The target is a PIN domain-containing protein from the TACK group.

Target sequence: MEEEKPRKVIVDTYVLLAMAFGELGEKASQLLQDVRRGRIVGLLPVTVAYEYIVHWRRGRIPVLTSLEEVVTFLTRYFRVENLDLIDWVKAAEIKHKGDSLLRDAEDPGLKRRRLSIVDSTVIVLAQKHRAPIATGDRDLAYVASKLGITIAW

Starting binder sequence: NFKNLLEEKRELILEFFDLLLERQAKKNKKDGKGNKKSIEKIEKKISKVQRKMKKAEEKIKKMRQ

Computed backbone of the complex, before any changes:
């Protein structure tokens, strides 16, 4: 079912790093092409942008050689989404619930995990925009799914 | 003129990322026939765009001095 208005998708740090490392799967690659073509609005939480820039500053994204390249990519491919105090209050609640959900997971690999602050902001913005999340991060995907949020692939 | 040069550099940066994404899409396809040649063409375009980005940056630096 196609909408006349473009769909929105929340992107996380996993997707951005996978692009930089040449590790995008077919569905993630197609999603980013759709974002670039304007068929899908890629929403970028400002906390994800922060985390990506920190990775770049630490030399973990060698394909990008200048800050201007990084910022141009982030701001021209995506719509950057800020968080207000209400969003942060919800993110703290989501982190608390997410940590509990992971603790109660059947998979031992998930039980030892905690939901990051950045991932909690991804979930809050997904709820706010009623948008699916594009991620391959197991912790984020598990918590988001338990909270009724669609994973975009 | 200076404004035009800045916008040209930004267009080159976007072209660079578009080529990275195109290369990834070619690497992901199951049909390997012709993909090596197509990837080599994209990599040549990437190198050319990177050279243009460097030249644009040098021009911008000179204009700011």
């Amino acid at each position: 079912m196609e909408e006349e208005k473009p769909r929105k998708v929340i992107v996380d740090t996993y997707v951005l790093l996978a692009m930089a490392f040449g590790e995008l799967g077919e569905k993630a690659s197609q999603l980013l092409q759709d974002v670039r073509r304007g068929r899908i609005v890629g929403l970028l939480p400002v906390t994800v942008a922060y985390e990506y820039i920190v990775h770049w500053r630490r030399g973990r994204i060698p394909v990008l050689t200048s800050l201007e390249e990084v910022v141009t990519f982030l701001t021209r491919y995506f719509r950057v989404e800020n968080l207000d105090l209400i969003d942060w209050v919800k993110a703290a609640e989501i982190k608390h619930k997410g940590d509990s959900l992971l603790r109660d997971a059947e998979d031992p690999g998930l039980k030892r995990r905690r939901l990051s602050i950045v991932d909690s902001t991804v979930i809050v913005l997904a709820q706010k925009h009623r948008a699916p999340i594009a991620t391959g991060d197991r912790d984020l995907a598990y918590v988001a799914s338990k909270l009724g949020i669609t994973i975009a692939w | 003129n200076f404004k035009n040069l800045l916008e040209e550099k930004r267009e080159l940066i976007l072209e660079f990322f578009d080529l990275l994404l195109e290369r990834q899409a070619k690497k992901n396809k199951k049909d390997g026939k012709g993909n090596k040649k197509s990837i080599e063409k994209i990599e040549k375009k990437i190198s050319k765009v990177q050279r243009k980005m460097k030249k644009a940056e040098e021009k911008i630096k000179k204009m700011r001095q």

Every structure and every effect on binding described here is computed, and none has been measured.

What happens if the binder's first helix takes two changes, I to L at position 13 and L to F at position 14? I13 rests against target E69 and T72, and L14 against target T72, R76 and Y77.

Prediction: The variant is predicted to impair binding severely. No reliable bound structure emerges, so contacts cannot explain the result, though reshaping two adjacent nonpolar side chains may spoil the fit.

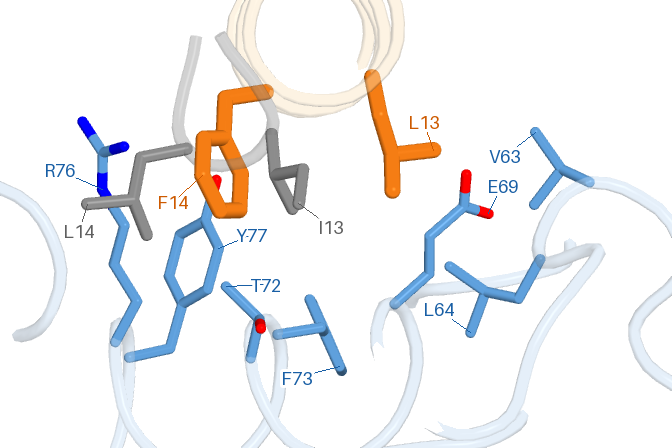
I to L at position 13 and L to F at position 14 near target E69, T72, R76 and Y77, with old side chains gray, new ones orange and target residues blue. Only one of the repeated predictions is pictured each time, with dashes for its possible hydrogen bonds; the text counts only contacts that most of the models share.

What about F to Y at position 17 with A to L at position 25? Binder F17 lies among target M19, L64, F73 and Y77, while A25, farther along the helix, only grazes target S29 and Q33.

Prediction: This pair is expected to impair binding. Binder Y17 hydrogen-bonds to target Y52 but leaves L64, and binder L25 reaches target S29, Q30 and Q33. A hydroxyl may be costly in such nonpolar surroundings, but either change could be responsible.

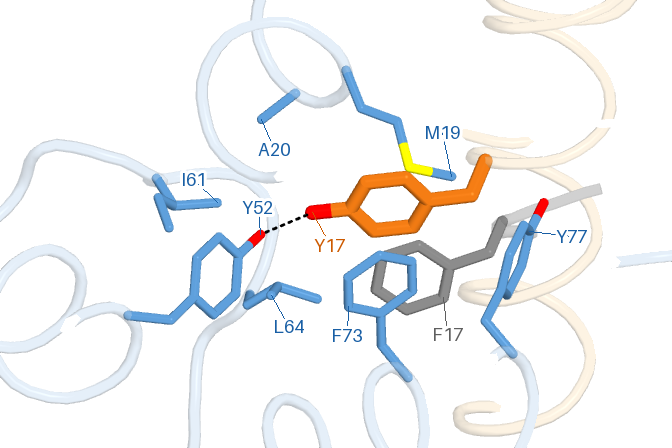
F to Y at position 17, with target M19, A20, Y52, L64, F73 and Y77.

Suppose A to L at position 25 comes instead with M to N at position 53? Binder A25 offers little contact, and M53, on the second helix, leans on target E69.

Prediction: The computed effect is again to impair binding. Binder L25 meets the same target residues, while N53 hardly reaches target V63 and E69. Losing methionine's packing may hurt, or leucine may suit position 25 poorly.

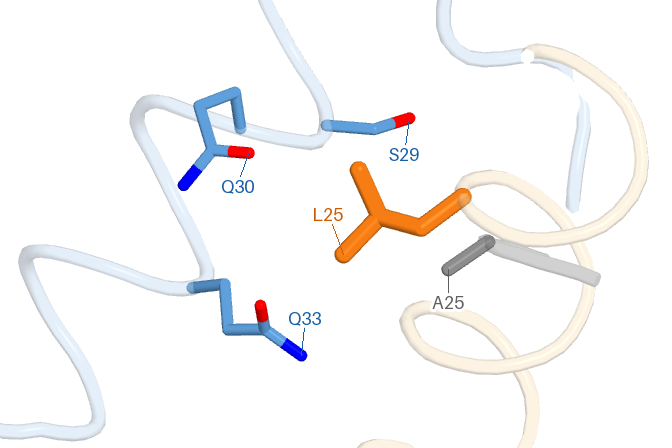
A to L at position 25, with target S29, Q30 and Q33.

How does the binder respond to K to R at position 9 and D to E at position 18? K9 forms a salt bridge with target E68. D18 forms one with target R36 and hydrogen-bonds to target Y77.

Prediction: Although both charges are preserved, the changes are predicted to impair binding sharply. There is no dependable bound structure to inspect. One possibility is that glutamate is too long for the arrangement aspartate makes.

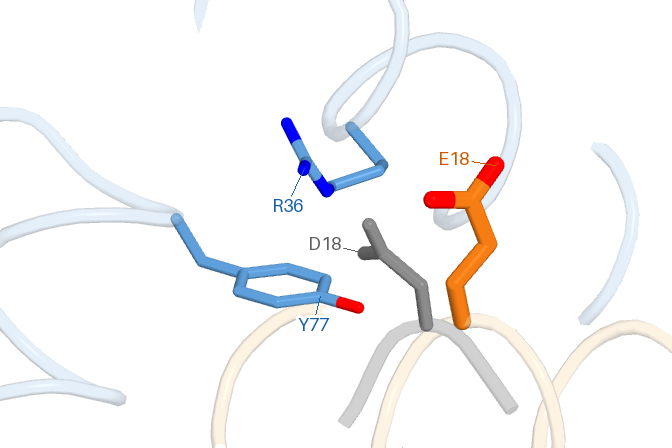
D to E at position 18, with target R36 and Y77.

What follows from E to Y at position 7 and R to M at position 10? Both binder residues sit near target R76, E7 in a salt bridge and R10 as a nearby like charge.

Prediction: Together they are expected to impair binding. Binder Y7 finds no lasting contact, M10 settles against target E69 and T72, and binder E11 takes over the bridge to R76. Removing a like charge should help, so the contacts leave this loss largely unexplained.

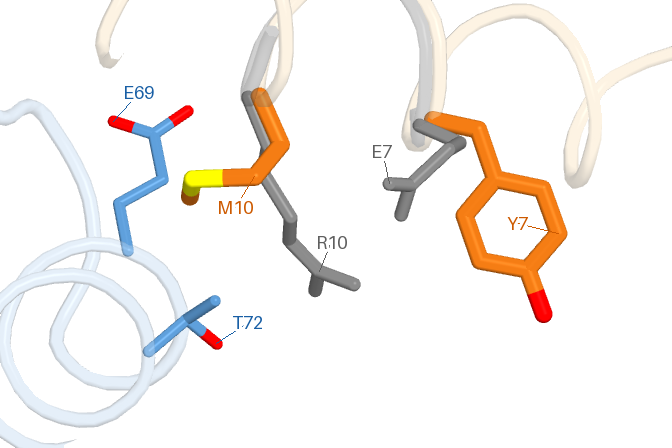
E to Y at position 7 and R to M at position 10, with target E69 and T72 and the old binder laid onto the new pose.

Now consider L to A at position 14 and L to Q at position 21: what do they do? Binder L14 covers target T72, R76 and Y77, and L21 nestles among target M19, L32, Q33 and Y77.

Prediction: The variant is modelled to impair binding greatly, and the binder shifts. Its A14 only brushes the target, while Q21 hydrogen-bonds to the backbone of target M19 and L24. These bonds probably cannot repay the loss of nonpolar packing around target Y77.

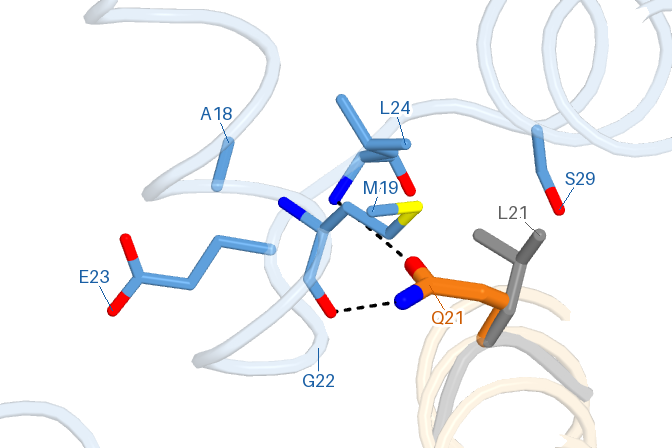
L to Q at position 21, with target M19, G22 and L24 and the old binder laid onto the new pose.

What comes of F to W at position 16 and E to F at position 57? Binder F16 touches V63 in a target loop, and E57, on the second helix, sits near the like charge of target E68.

Prediction: Binding is predicted to stay about the same, and the starting binder remains the working design. Binder W16 still touches target V63, and F57 rests on target T65. Both sites seem to have room for a large ring without clearly rewarding it.

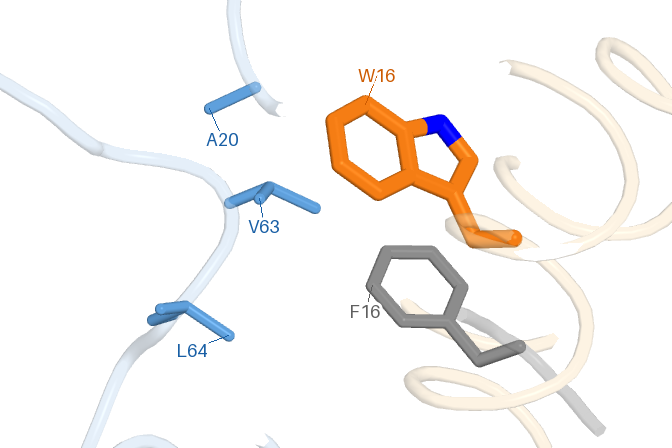
F to W at position 16, with target A20, V63 and L64.

Where does K to R at position 9 lead alongside A to I at position 25? Binder K9 pairs with target E68, and A25 skims target S29 and Q33.

Prediction: This variant is predicted to improve binding greatly and becomes the working design. Binder R9 bridges to target E69 and hydrogen-bonds to T65 and the V63 backbone, as arginine's broad charged tip allows. Binder I25 fits against target S29, Q30 and Q33. Both plausibly help, but credit cannot be divided, especially as leucine made similar contacts at position 25 in losing variants.

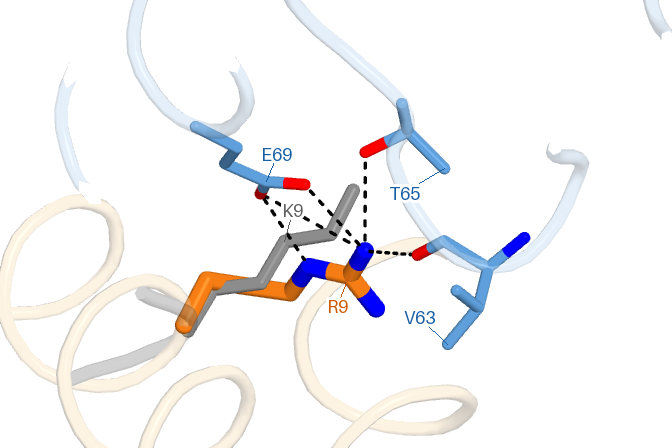
K to R at position 9, with target V63, T65 and E69 and the old binder laid onto the new pose.

From this working design, what is the effect of L to P at position 21 and E to I at position 57? Binder L21 now contacts target M19, S29, L32 and Y77, and E57 contacts target T65.

Prediction: The changes are expected to impair binding. Binder I57 stays on target T65, but P21 gives up target M19 and Y77 while gaining L24. Proline also lacks the backbone hydrogen a helix needs, making it the likelier cause.

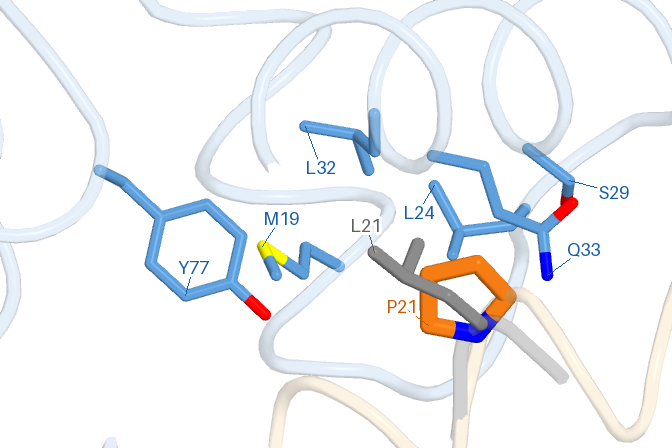
L to P at position 21, with target M19, L24, S29, L32 and Y77.

How about D to N at position 18 with E to M at position 22? Binder D18 holds its salt bridge to target R36 and hydrogen bond to Y77, while E22 scarcely meets target Q33.

Prediction: Here the calculated effect is to impair binding heavily. Binder M22 remains marginal, and N18 stays beside target R36 and Y77 but cannot form a salt bridge. Together with the glutamate variant, this suggests that both charge and length matter at position 18.

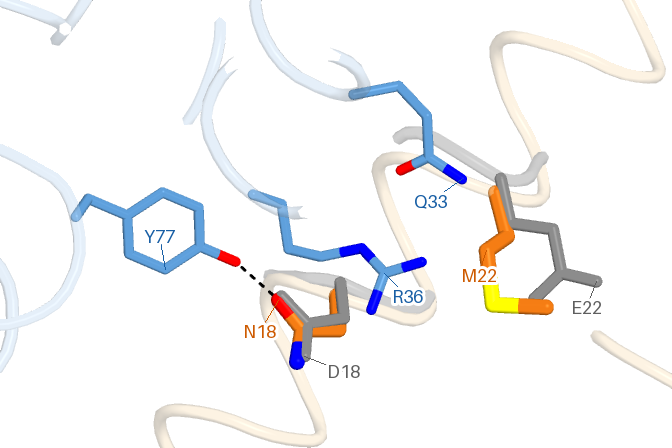
D to N at position 18 and E to M at position 22, with target Q33, R36 and Y77.

What if the changes are R to K at position 10 and L to Q at position 14? In the working design, R10 bridges to target E68 and touches T72, and L14 lies on target R76 and Y77.

Prediction: They are predicted to impair binding substantially. Binder K10 keeps only target T72, and Q14 hydrogen-bonds to target R76 but leaves Y77. Binder R9 also loses its hydrogen bonds to the target loop. A polar side chain probably serves poorly where leucine covered an aromatic ring.

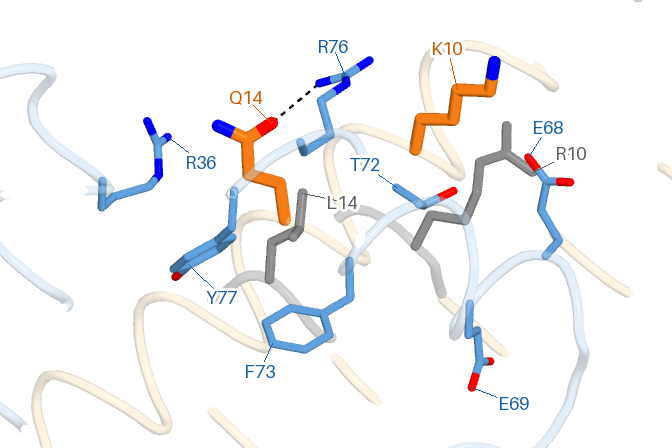
R to K at position 10 and L to Q at position 14, with target E68, T72, R76 and Y77.

What results from R to K at position 9 and I to L at position 13? Binder R9 links target V63, T65 and E69, and I13 sits against target V63, L64 and E69.

Prediction: This combination is expected to impair binding markedly. Binder K9 retains the bridge to target E69 but not the hydrogen bonds, and L13 trades target V63 for T72. Both loosen contact with the loop, which may explain the loss.

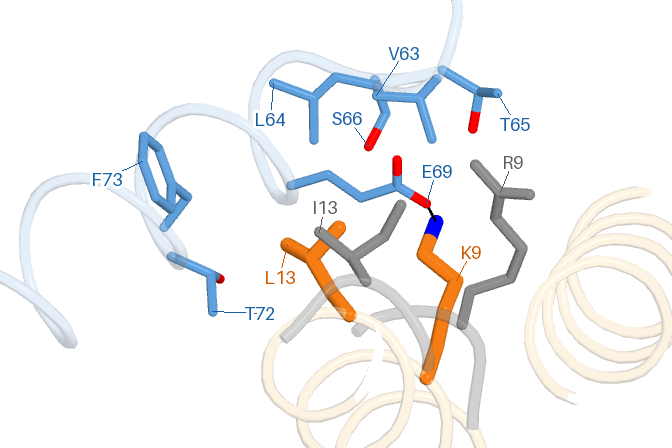
R to K at position 9 and I to L at position 13, with target V63, L64, T65, E69 and T72.

How do Q to M at position 24 and E to N at position 57 fare? Binder Q24 touches target G22 and hydrogen-bonds to the backbone of target L24, while E57 rests on target T65.

Prediction: The pair is predicted to impair binding strongly. Binder M24 lies along the target's G22 to L24 loop without that bond. Binder N57 hydrogen-bonds to target T65 and E69, while R9 loses its bonds to target V63 and T65. Competition for T65 may therefore add to the cost.

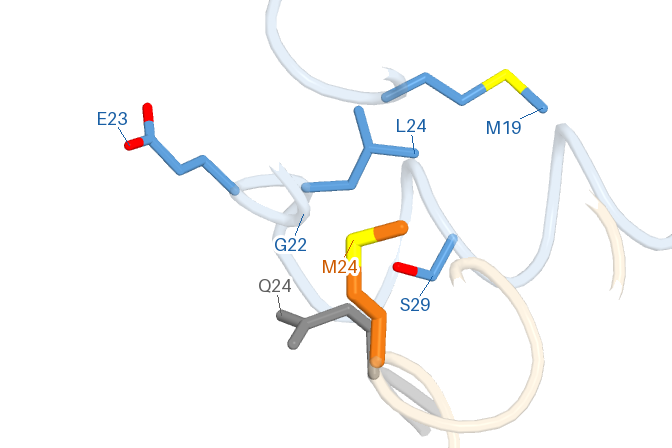
Q to M at position 24, with target G22, E23 and L24.

What do I to V at position 13 and N to Q at position 28 bring? Binder I13 presses on target V63, L64 and E69, and N28 on target E26.

Prediction: These changes are predicted to improve binding, and both enter the working design. Binder V13 touches its neighbours only lightly, and Q28 stays on target E26. Elsewhere, binder R9, R10 and L14 gain packing on target T65, E69 and F73, respectively. The smaller valine may let the helix settle, though its effect is not isolated.

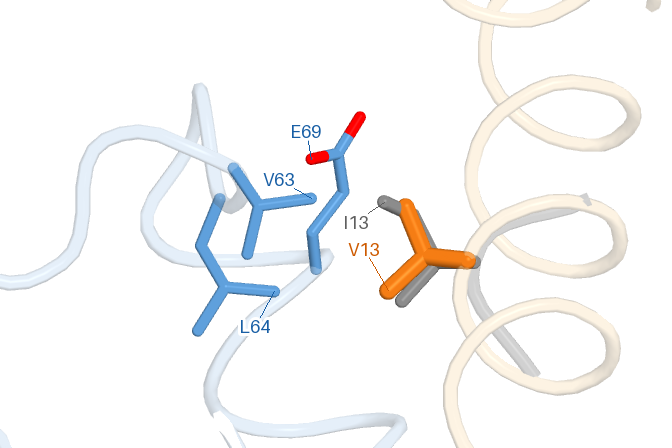
I to V at position 13, with target V63, L64 and E69.

And if E to D at position 11 accompanies Q to M at position 24? Binder E11 now forms a salt bridge with target R76, and Q24 still bonds to the backbone of target L24.

Prediction: The variant is expected to impair binding. Binder D11 makes no stable contact, probably being too short. Binder M24 touches target L24, G25 and S29, but again packing does not appear to make up for the lost polar contacts.

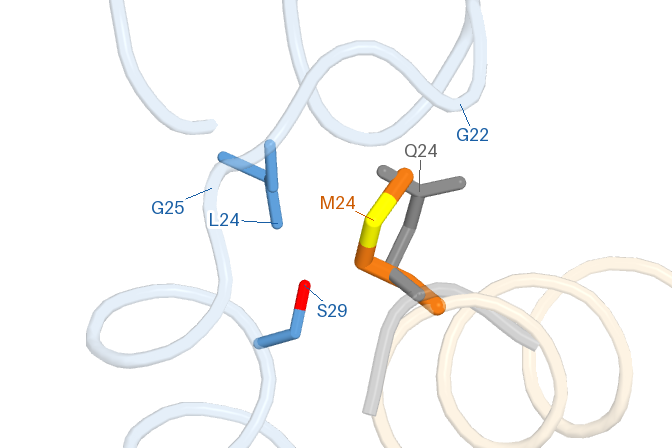
Q to M at position 24, with target G22, L24, G25 and S29.

What happens with R to N at position 9 and L to A at position 20? Binder R9 engages target V63, T65 and E69, and L20 covers target G22.

Prediction: The modelled result is to impair binding. Binder N9 hydrogen-bonds to target E69 but has neither the salt bridge nor the loop contacts, and A20 only grazes target M19. Both side chains probably lack the necessary reach.

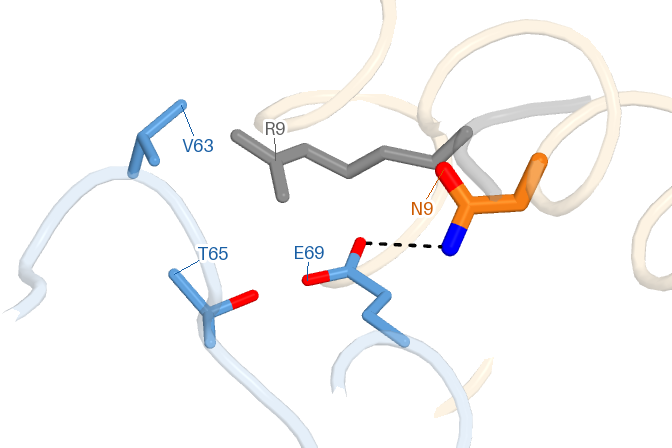
R to N at position 9, with target V63, T65 and E69.

The best design carries K to R at position 9, I to V at position 13, A to I at position 25 and N to Q at position 28. It is predicted to bind far better than the starting binder, with a confidently modelled interface.

Final binder sequence: NFKNLLEERRELVLEFFDLLLERQIKKQKKDGKGNKKSIEKIEKKISKVQRKMKKAEEKIKKMRQ

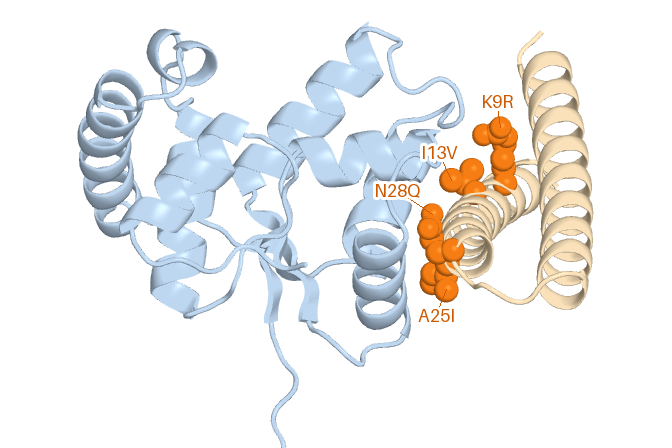
The final complex, with the target pale blue, the binder pale orange and side chains that differ from the start shown as orange spheres.

So what does this target want? Because the changes come in pairs, each preference is an inference. The predictions favor a first helix with a nonpolar core: binder L14 against target T72, F73, R76 and Y77, F17 against target A20, V63, L64 and F73, and L21 against target M19, L32 and Y77. Beside that core they favor a small branched valine at position 13 and isoleucine at position 25, facing target S29, Q30 and Q33.

Around these, they favor polar side chains of the right reach: binder R9 for target E69 and the V63 to T65 loop, R10 beside target E68 and E69, E11 for target R76, D18 for target R36 and Y77, and Q24 for the backbone of target L24. Position 16 appears tolerant of a larger ring. The predictions argue against polar replacements in the core, proline within the helix, leucine at position 13 and methionine at position 24, and they warn against assuming that a side chain of the same charge will do the same job.